Client: My target is a DUF5339 domain-containing protein from Gammaproteobacteria: MKPLLLSLLLLPAVAFANPTKMADDYCDTFKDISIKAYDTKEPAEKIAKDAVASLNAKKFDFAKLEATEAQFTEGTIEVVNSLRDAKAEIGSRAEFQEGLTQIVAACKIQLTSALEEQKK

My starting minibinder is: SLKERLLKMIDEVEEALKELAEISPFKFPIKIALDFVENAREEVKKMDEEKDKAVLKMLIFVMTAILKFVRKLIKEYEEEEKKKNQ

Co-folded model of the target and the binder:
Amino acid sequence: MKPLLLSLLLLPAVAFANPTKMADDYCDTFKDISIKAYDTKEPAEKIAKDAVASLNAKKFDFAKLEATEAQFTEGTIEVVNSLRDAKAEIGSRAEFQEGLTQIVAACKIQLTSALEEQKK
Amino acid sequence: SLKERLLKMIDEVEEALKELAEISPFKFPIKIALDFVENAREEVKKMDEEKDKAVLKMLIFVMTAILKFVRKLIKEYEEEEKKKNQ
């Protein structure tokens, strides 16, 4: 009863999963960096080091973004510092979470599209 | 207003990214950033100052971080170029 077409549709989806996974890993790491910056007093350098370690554990390939671990580290430190400087203006934890959720969603869509375009 | 402030900052980020693109060999991440900035501008134009206040504030933080990082990179490339020219 089940049509063979369902099996064929799954094969192409698996073949294109890497750009989506890569975007998810990167954008979820940005989410975690931002939450740590807002919620804790951890040094920006430690937050960046832990973020790099997390991405390396997921076998994230910085070269696909034409970037280096050092550039990601420097950028993360700047994200943490800028978020903390803006914390009072960002407002409550609920306002922070609302805005972060929307930015992370946009991050995933835009980065997935860019990585798909890069592949061919 | 937050919206006007953000749109001005988006213009500054775009200008800085274009300057970086002229001197950096890393074209793809700059293209991603330019596309992100242009998409953000179009979405911000549609936003309501009161209804979307949380997102506008977060976008100001994001654009500030990008601007500072891009300006740091430009300065680093300019210092490297000065060393080559002595």
């Amino acid at each position: 009863m089940k049509p063979l077409l369902l099996s064929l549709l799954l094969l192409p989806a698996v073949a294109f999963a890497n750009p989506t996974k890569m975007a998810d890993d990167y954008c979820d790491t940005f989410k975690d960096i931002s939450i740590k910056a807002y919620d804790t007093k951890e040094p920006a350098e430690k937050i960046a080091k832990d973020a790099v370690a997390s991405l390396n554990a997921k076998k994230f390939d910085f070269a696909k973004l034409e970037a280096t671990e050092a550039q990601f580290t420097e950028g993360t430190i700047e994200v943490v510092n800028s978020l903390r400087d803006a914390k009072a203006e960002i407002g409550s934890r609920a306002e922070f979470q609302e805005g972060l959720t929307q930015i992370v969603a946009a991050c995933k869509i835009q980065l997935t599209s860019a990585l798909e375009e890069q592949k061919k | 207003s937050l919206k006007e402030r953000l749109l001005k900052m988006i213009d500054e980020v775009e200008e800085a990214l274009k300057e970086l693109a002229e001197i950096s060999p890393f074209k793809f991440p700059i293209k991603i950033a330019l596309d992100f900035v242009e998409n953000a501008r179009e979405e911000v134009k549609k936003m309501d100052e009161e209804k979307d206040k949380a997102v506008l504030k977060m976008l100001i933080f994001v654009m500030t971080a990008i601007l500072k990082f891009v300006r740091k990179l430009i300065k680093e490339y300019e210092e490297e170029e000065k060393k080559k020219n002595q």

Where does it sit?

Consultant: Mainly on target helices. The binder's third helix covers a hydrophobic patch including target Val79, Leu83, Ile90 and Ile103, bordered by acidic residues. Its second helix reaches target Ala114 and the loop residue Glu66. All structures and binding outcomes here are computed, not measured.

Client: Binder Val55, Leu59 and Phe69, in helix three, touch target Gln102, Ile103 and Glu74/Gly75, respectively. Would a V55R, L59F, F69Y variant bind less well?

Consultant: Yes, far less well, by prediction. Arg55 hydrogen-bonds to target Gln102 and Tyr69 to the Gln71 backbone, while Phe59 keeps Ile103. These contacts don't explain the drop.

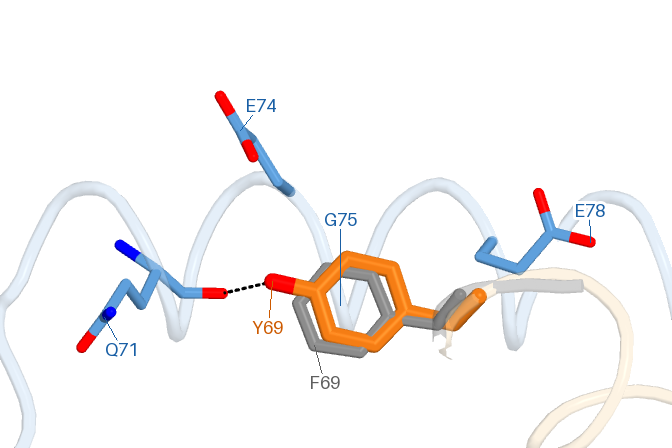
F69Y beside target Gln71, Glu74, Gly75 and Glu78, with the old side chain gray, the new orange and target residues blue. Each close-up shows one of several predicted models, with close polar atoms joined by dashes; only those that persist from model to model count as bonds in the text.

Client: Binder Ala54 touches target Glu95 and Glu98, Phe61 covers the patch, and Glu76 faces like-charged Glu74. Is binding lower or higher after A54R, F61M and E76I?

Consultant: Predicted lower. Arg54 forms salt bridges with target Glu95 and Glu98, but Ile76 finds no steady partner and Met61 trades Val79 and Ile90 for Ala86. Packing also loosens elsewhere, perhaps outweighing the charge pairs.

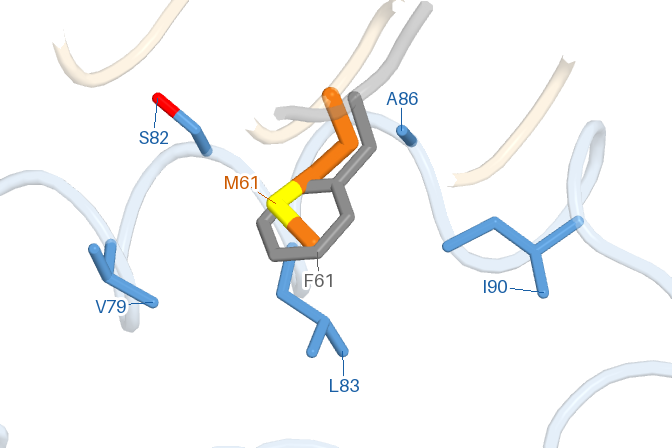
F61M among target Val79, Ser82, Leu83, Ala86 and Ile90.

Client: Binder Phe28, in helix two, lies against target Leu65, Glu66, Ala114 and Gln118; Met58 nestles among Ile90, Phe96 and Leu100; Lys68 pairs with Asp85. Tell me if F28L, M58I and K68Y compromise binding.

Consultant: Yes, severely: no reliable complex is predicted. Three well-connected positions change together, so none can be singled out.

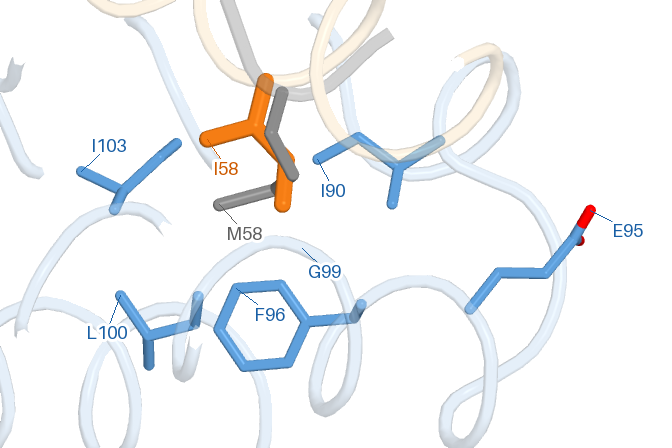
M58I near target Ile90, Phe96, Leu100 and Ile103.

Client: Binder Lys31 pairs with target Glu117, and Ala65 grazes Glu78, Val79 and Ser82. Would K31R with A65G bind less well?

Consultant: Yes, the prediction is much weaker. Arg31 loses the salt bridge, and binder Phe61 slips off target Val79. Glycine may also destabilize the helix.

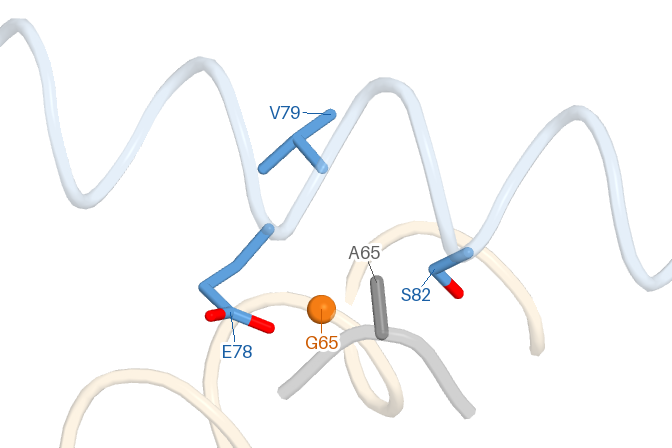
A65G opposite target Glu78, Val79 and Ser82.

Client: Is binding lower or higher after V55T and F61V, where the binder meets target Gln102 and the patch?

Consultant: Neither; predicted binding is essentially the same. Thr55 keeps target Gln102, and Val61 keeps Ser82, Leu83 and Ile90, suggesting a ring is dispensable there. The start remains the best design so far.

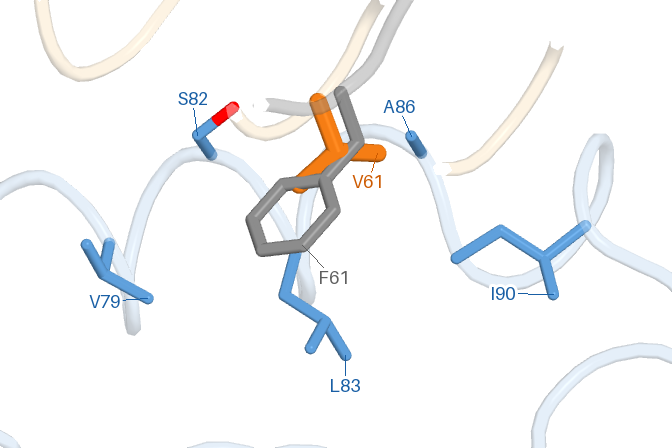
F61V near target Ser82, Leu83 and Ile90.

Client: Binder Phe36 touches target Gln110, Lys57 hydrogen-bonds to the Glu89 backbone, and Leu59 meets Ile103. Tell me if F36L, K57R and L59F compromise binding.

Consultant: Yes, modelled binding weakens. Those contacts persist and Arg57 adds a salt bridge to target Glu95, but binder Val62 loses Ile103, possibly crowded by Phe59.

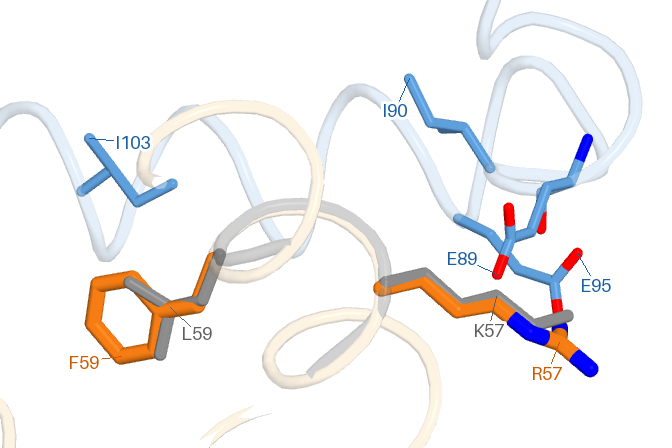
K57R and L59F with target Glu89, Ile90, Glu95 and Ile103.

Client: Binder Leu2, in helix one, brushes target Glu89; Phe28 holds the Glu66 loop, and Lys68 Asp85. Would L2G, F28Y and K68M bind less well?

Consultant: Far less well, with no dependable predicted placement. An added hydroxyl or lost charge could matter, but neither is isolated.

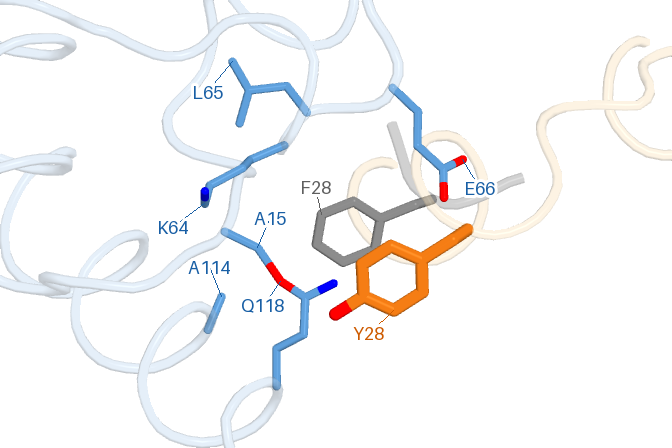
F28Y near target Leu65, Glu66, Ala114 and Gln118.

Client: Binder Phe36 meets target Gln110, Ala54 meets Glu95, and Ala65 skims Val79. Is binding lower or higher after F36Q, A54R and A65Y?

Consultant: Much lower; the prediction settles on no convincing arrangement. Tyrosine may be too large for position 65.

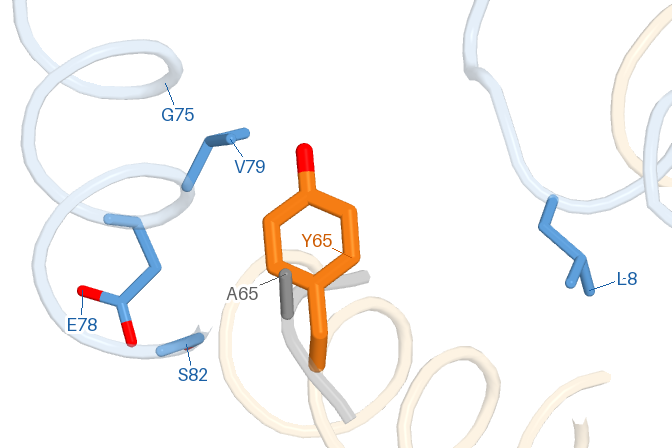
A65Y beside target Glu78, Val79 and Ser82.

Client: Binder Ile32 rests on target Ala114, Ala54 on Glu95 and Glu98, and Glu76 faces Glu74. Tell me if I32S, A54V and E76R compromise binding.

Consultant: Yes, as computed. Arg76 turns repulsion into a salt bridge, but Ser32 hardly reaches target Ala114 and Val54 loses Glu98. Lost packing probably costs more.

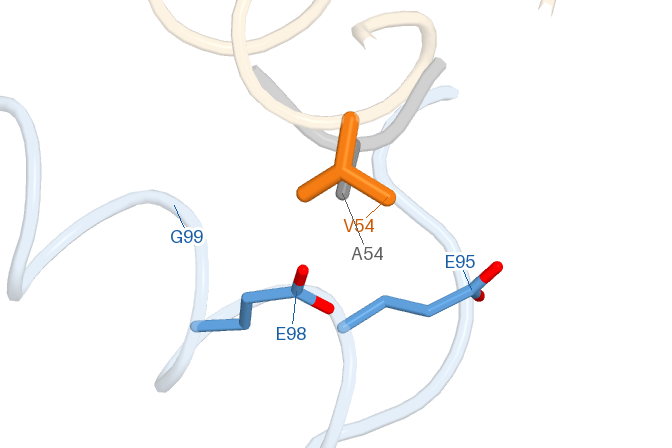
A54V near target Glu95, Glu98 and Gly99.

Client: Would F28M, K31R and F61L, at the contacts with target Glu66, Glu117 and the patch, bind less well?

Consultant: Yes, much less well in the model. Met28 keeps its partners and adds target Leu115, but Arg31 again misses Glu117 and Leu61 trades Val79 for Ala86. That hardly explains so large a drop.

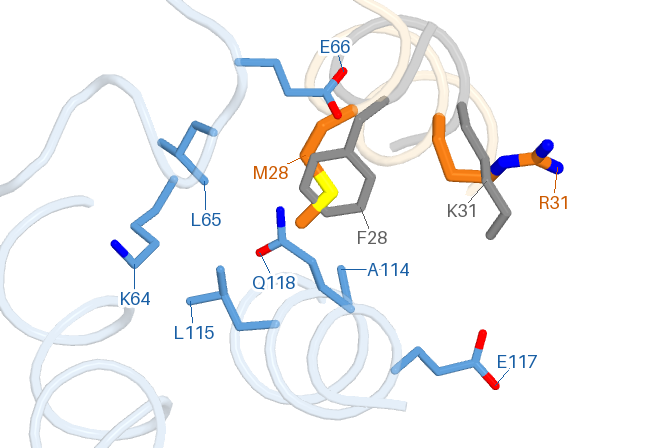
F28M and K31R near target Glu66, Ala114, Leu115 and Glu117.

Client: Binder Arg5 and Lys68 pair with target Glu89 and Asp85, and Phe69 covers Glu74 and Gly75. Is binding lower or higher after R5L, K68A and F69D?

Consultant: Predicted far lower. Both salt bridges vanish, Asp69 approaches target Glu78, and the binder shifts. This acidic edge probably repels the more negative surface.

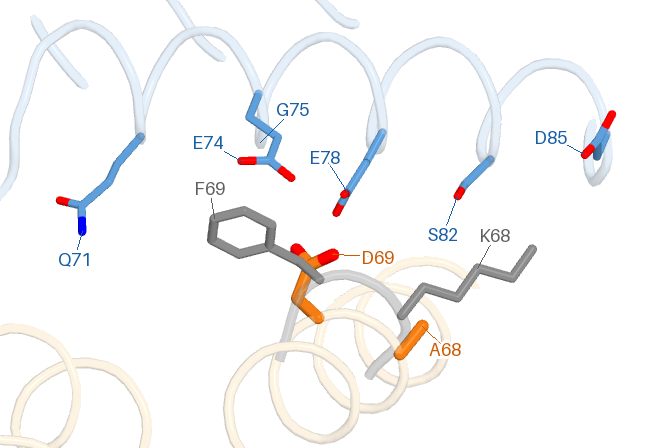
F69D and K68A opposite target Glu74, Glu78 and Asp85.

Client: Binder Phe26, in a loop, grazes target Glu66 and Gln71, while Phe61 covers the patch. Tell me if F26Y and F61Y compromise binding.

Consultant: Yes, it is expected to weaken. Tyr26 settles against target Glu66, and Tyr61 keeps its packing and hydrogen-bonds to Ser34. That bond may not repay burying a hydroxyl.

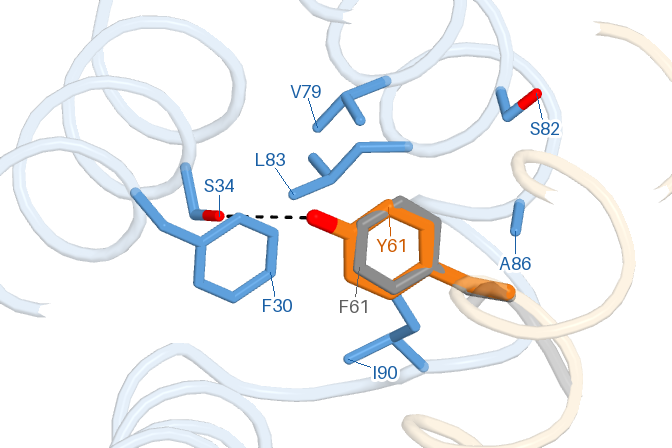
F61Y among target Ser34, Val79, Leu83 and Ile90.

Client: Binder Ala65 skims target Glu78, and Glu76 faces Glu74. Would A65R with E76A bind less well?

Consultant: Yes, predicted binding falls sharply. Arg65 pairs with target Glu78 and Ala76 brushes the target's N-terminus, but the binder shifts, losing packing on Glu66 and Val79. Arginine's bulk may displace the helix.

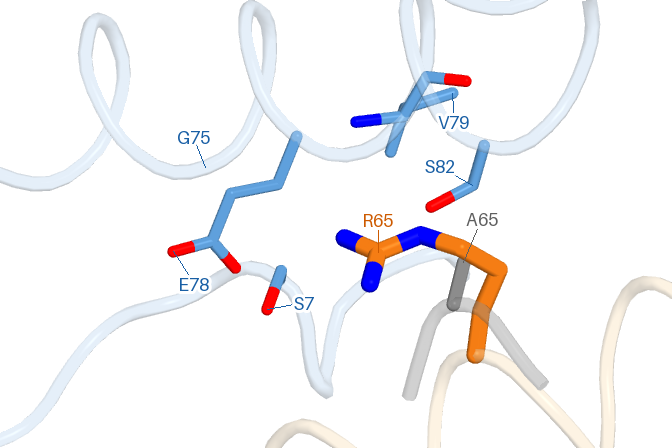
A65R beside target Glu78, Val79 and Ser82.

Client: Binder Val55 touches target Gln102, and Lys68 touches Glu78 and Asp85. Is binding lower or higher after V55Y and K68R?

Consultant: Predicted higher, making this the best design so far. Tyr55 adds target Ile103, while Arg68 keeps the Asp85 salt bridge and hydrogen-bonds to Ser82. Arginine's broad charged tip plausibly serves both, though either edit could contribute.

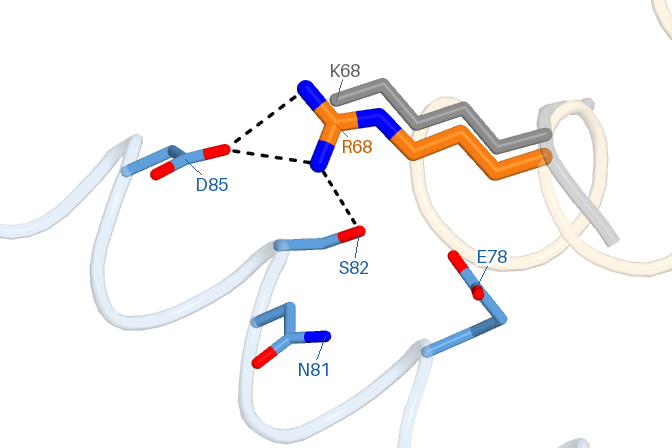
K68R near target Glu78, Ser82 and Asp85.

Client: Binder Leu2 brushes target Glu89, and Tyr55 covers Gln102 and Ile103. Tell me if L2R and Y55R compromise that design's binding.

Consultant: Yes, badly, by prediction. Arg2 finds no steady partner, and Arg55 loses target Ile103. Both Arg55 variants fare poorly, hinting that charge is unwelcome there.

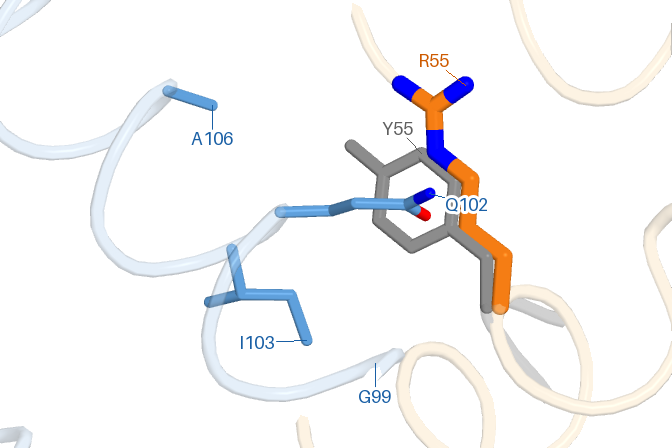
Y55R near target Gln102 and Ile103.

Client: Binder Pro29 touches target Glu66, Ala54 touches Glu95, and Phe61 now meets Phe30, Val79, Ser82 and Leu83. Would P29S, A54P and F61M bind less well?

Consultant: No, it is predicted to bind better, and becomes the best design so far. Ser29 makes a backbone hydrogen bond to target Glu66, possibly using the amide hydrogen proline lacks. Pro54 touches Glu95 and Glu98, and Met61 touches Ser82, Leu83 and Ala86. F61M also appears in a weaker variant, so context seems to matter.

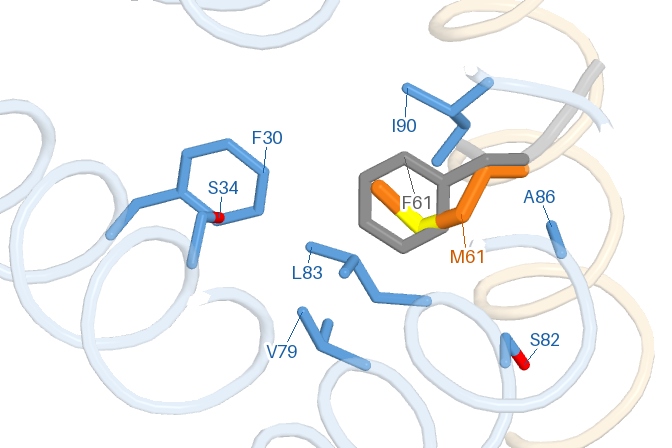
F61M among target Phe30, Ser82, Leu83 and Ala86.

Client: In the binder's loop, Ser24 has no steady partner and Phe26 touches target Glu66; Tyr55 still covers Gln102 and Ile103. Is binding lower or higher after S24A, F26M and Y55V?

Consultant: Higher in the model, so these edits carry forward. Ala24 stays free, Met26 keeps target Glu66, and Val55 keeps only Gln102. Binder Ser29 and Tyr77 gain hydrogen bonds to the target's Leu65 backbone and Gln71, and Met61 reaches Ile90, suggesting better seating overall.

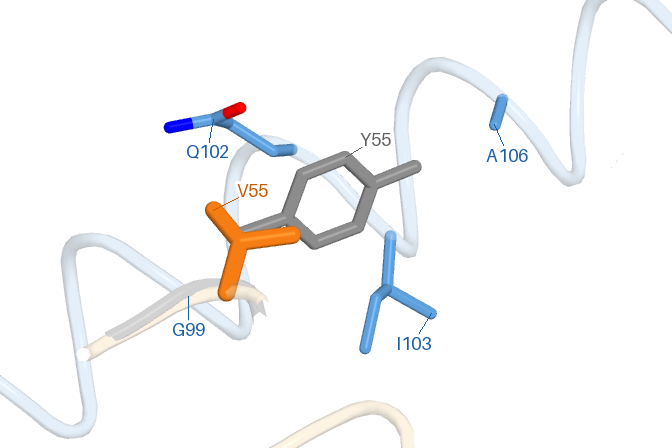
Y55V near target Gln102 and Ile103.

Client: Binder Arg5 pairs with target Glu89, and Lys72 rests on Glu74. Tell me if R5K and K72L compromise binding.

Consultant: No, predicted binding is intact, though no better, so neither is kept. Lys5 loses the salt bridge and Leu72 still touches target Glu74, so neither original charge looks essential.

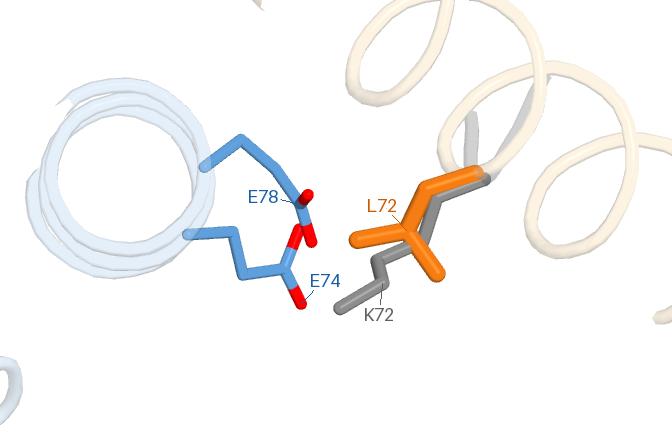
K72L beside target Glu74 and Glu78.

Client: Which design is best overall?

Consultant: The one carrying S24A, F26M, P29S, A54P, F61M and K68R, predicted with confidence and expected to bind far better than the start: SLKERLLKMIDEVEEALKELAEIAPMKFSIKIALDFVENAREEVKKMDEEKDKPVLKMLIMVMTAILRFVRKLIKEYEEEEKKKNQ

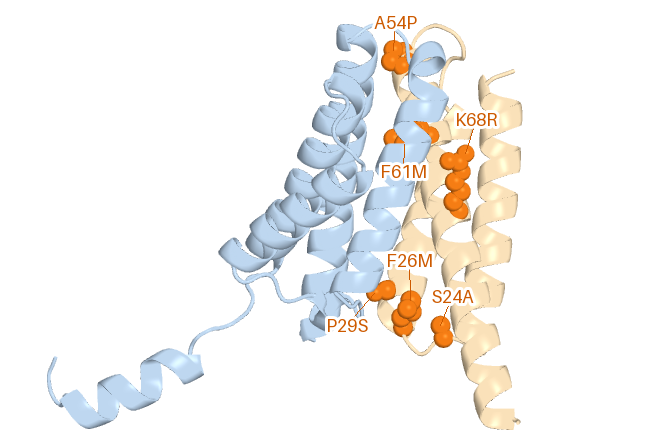
The final complex, target pale blue and binder pale orange, with side chains that differ from the start as orange spheres.

Client: What does this target want from a binder?

Consultant: The predictions favor hydrophobic side chains along binder helix three: Met58 and Met61 against target Leu83, Ile90, Phe96 and Leu100, Leu59 and Val62 against Ile103, and Phe69 over Gly75. Position 65 appears to need small alanine, and 68 suits arginine, reaching target Ser82 and Asp85. On helix two, they favor Phe28 and Ile32 against target Ala114, with backbone hydrogen bonds from binder positions 27 to 29 to Glu66.

They disfavor glycine or bulk at binder position 65, arginine at 31 or 55, phenylalanine at 59, an uncharged 68 and an acidic 69, although each comes alongside other edits. Extra salt bridges do not appear to make up for disturbed packing.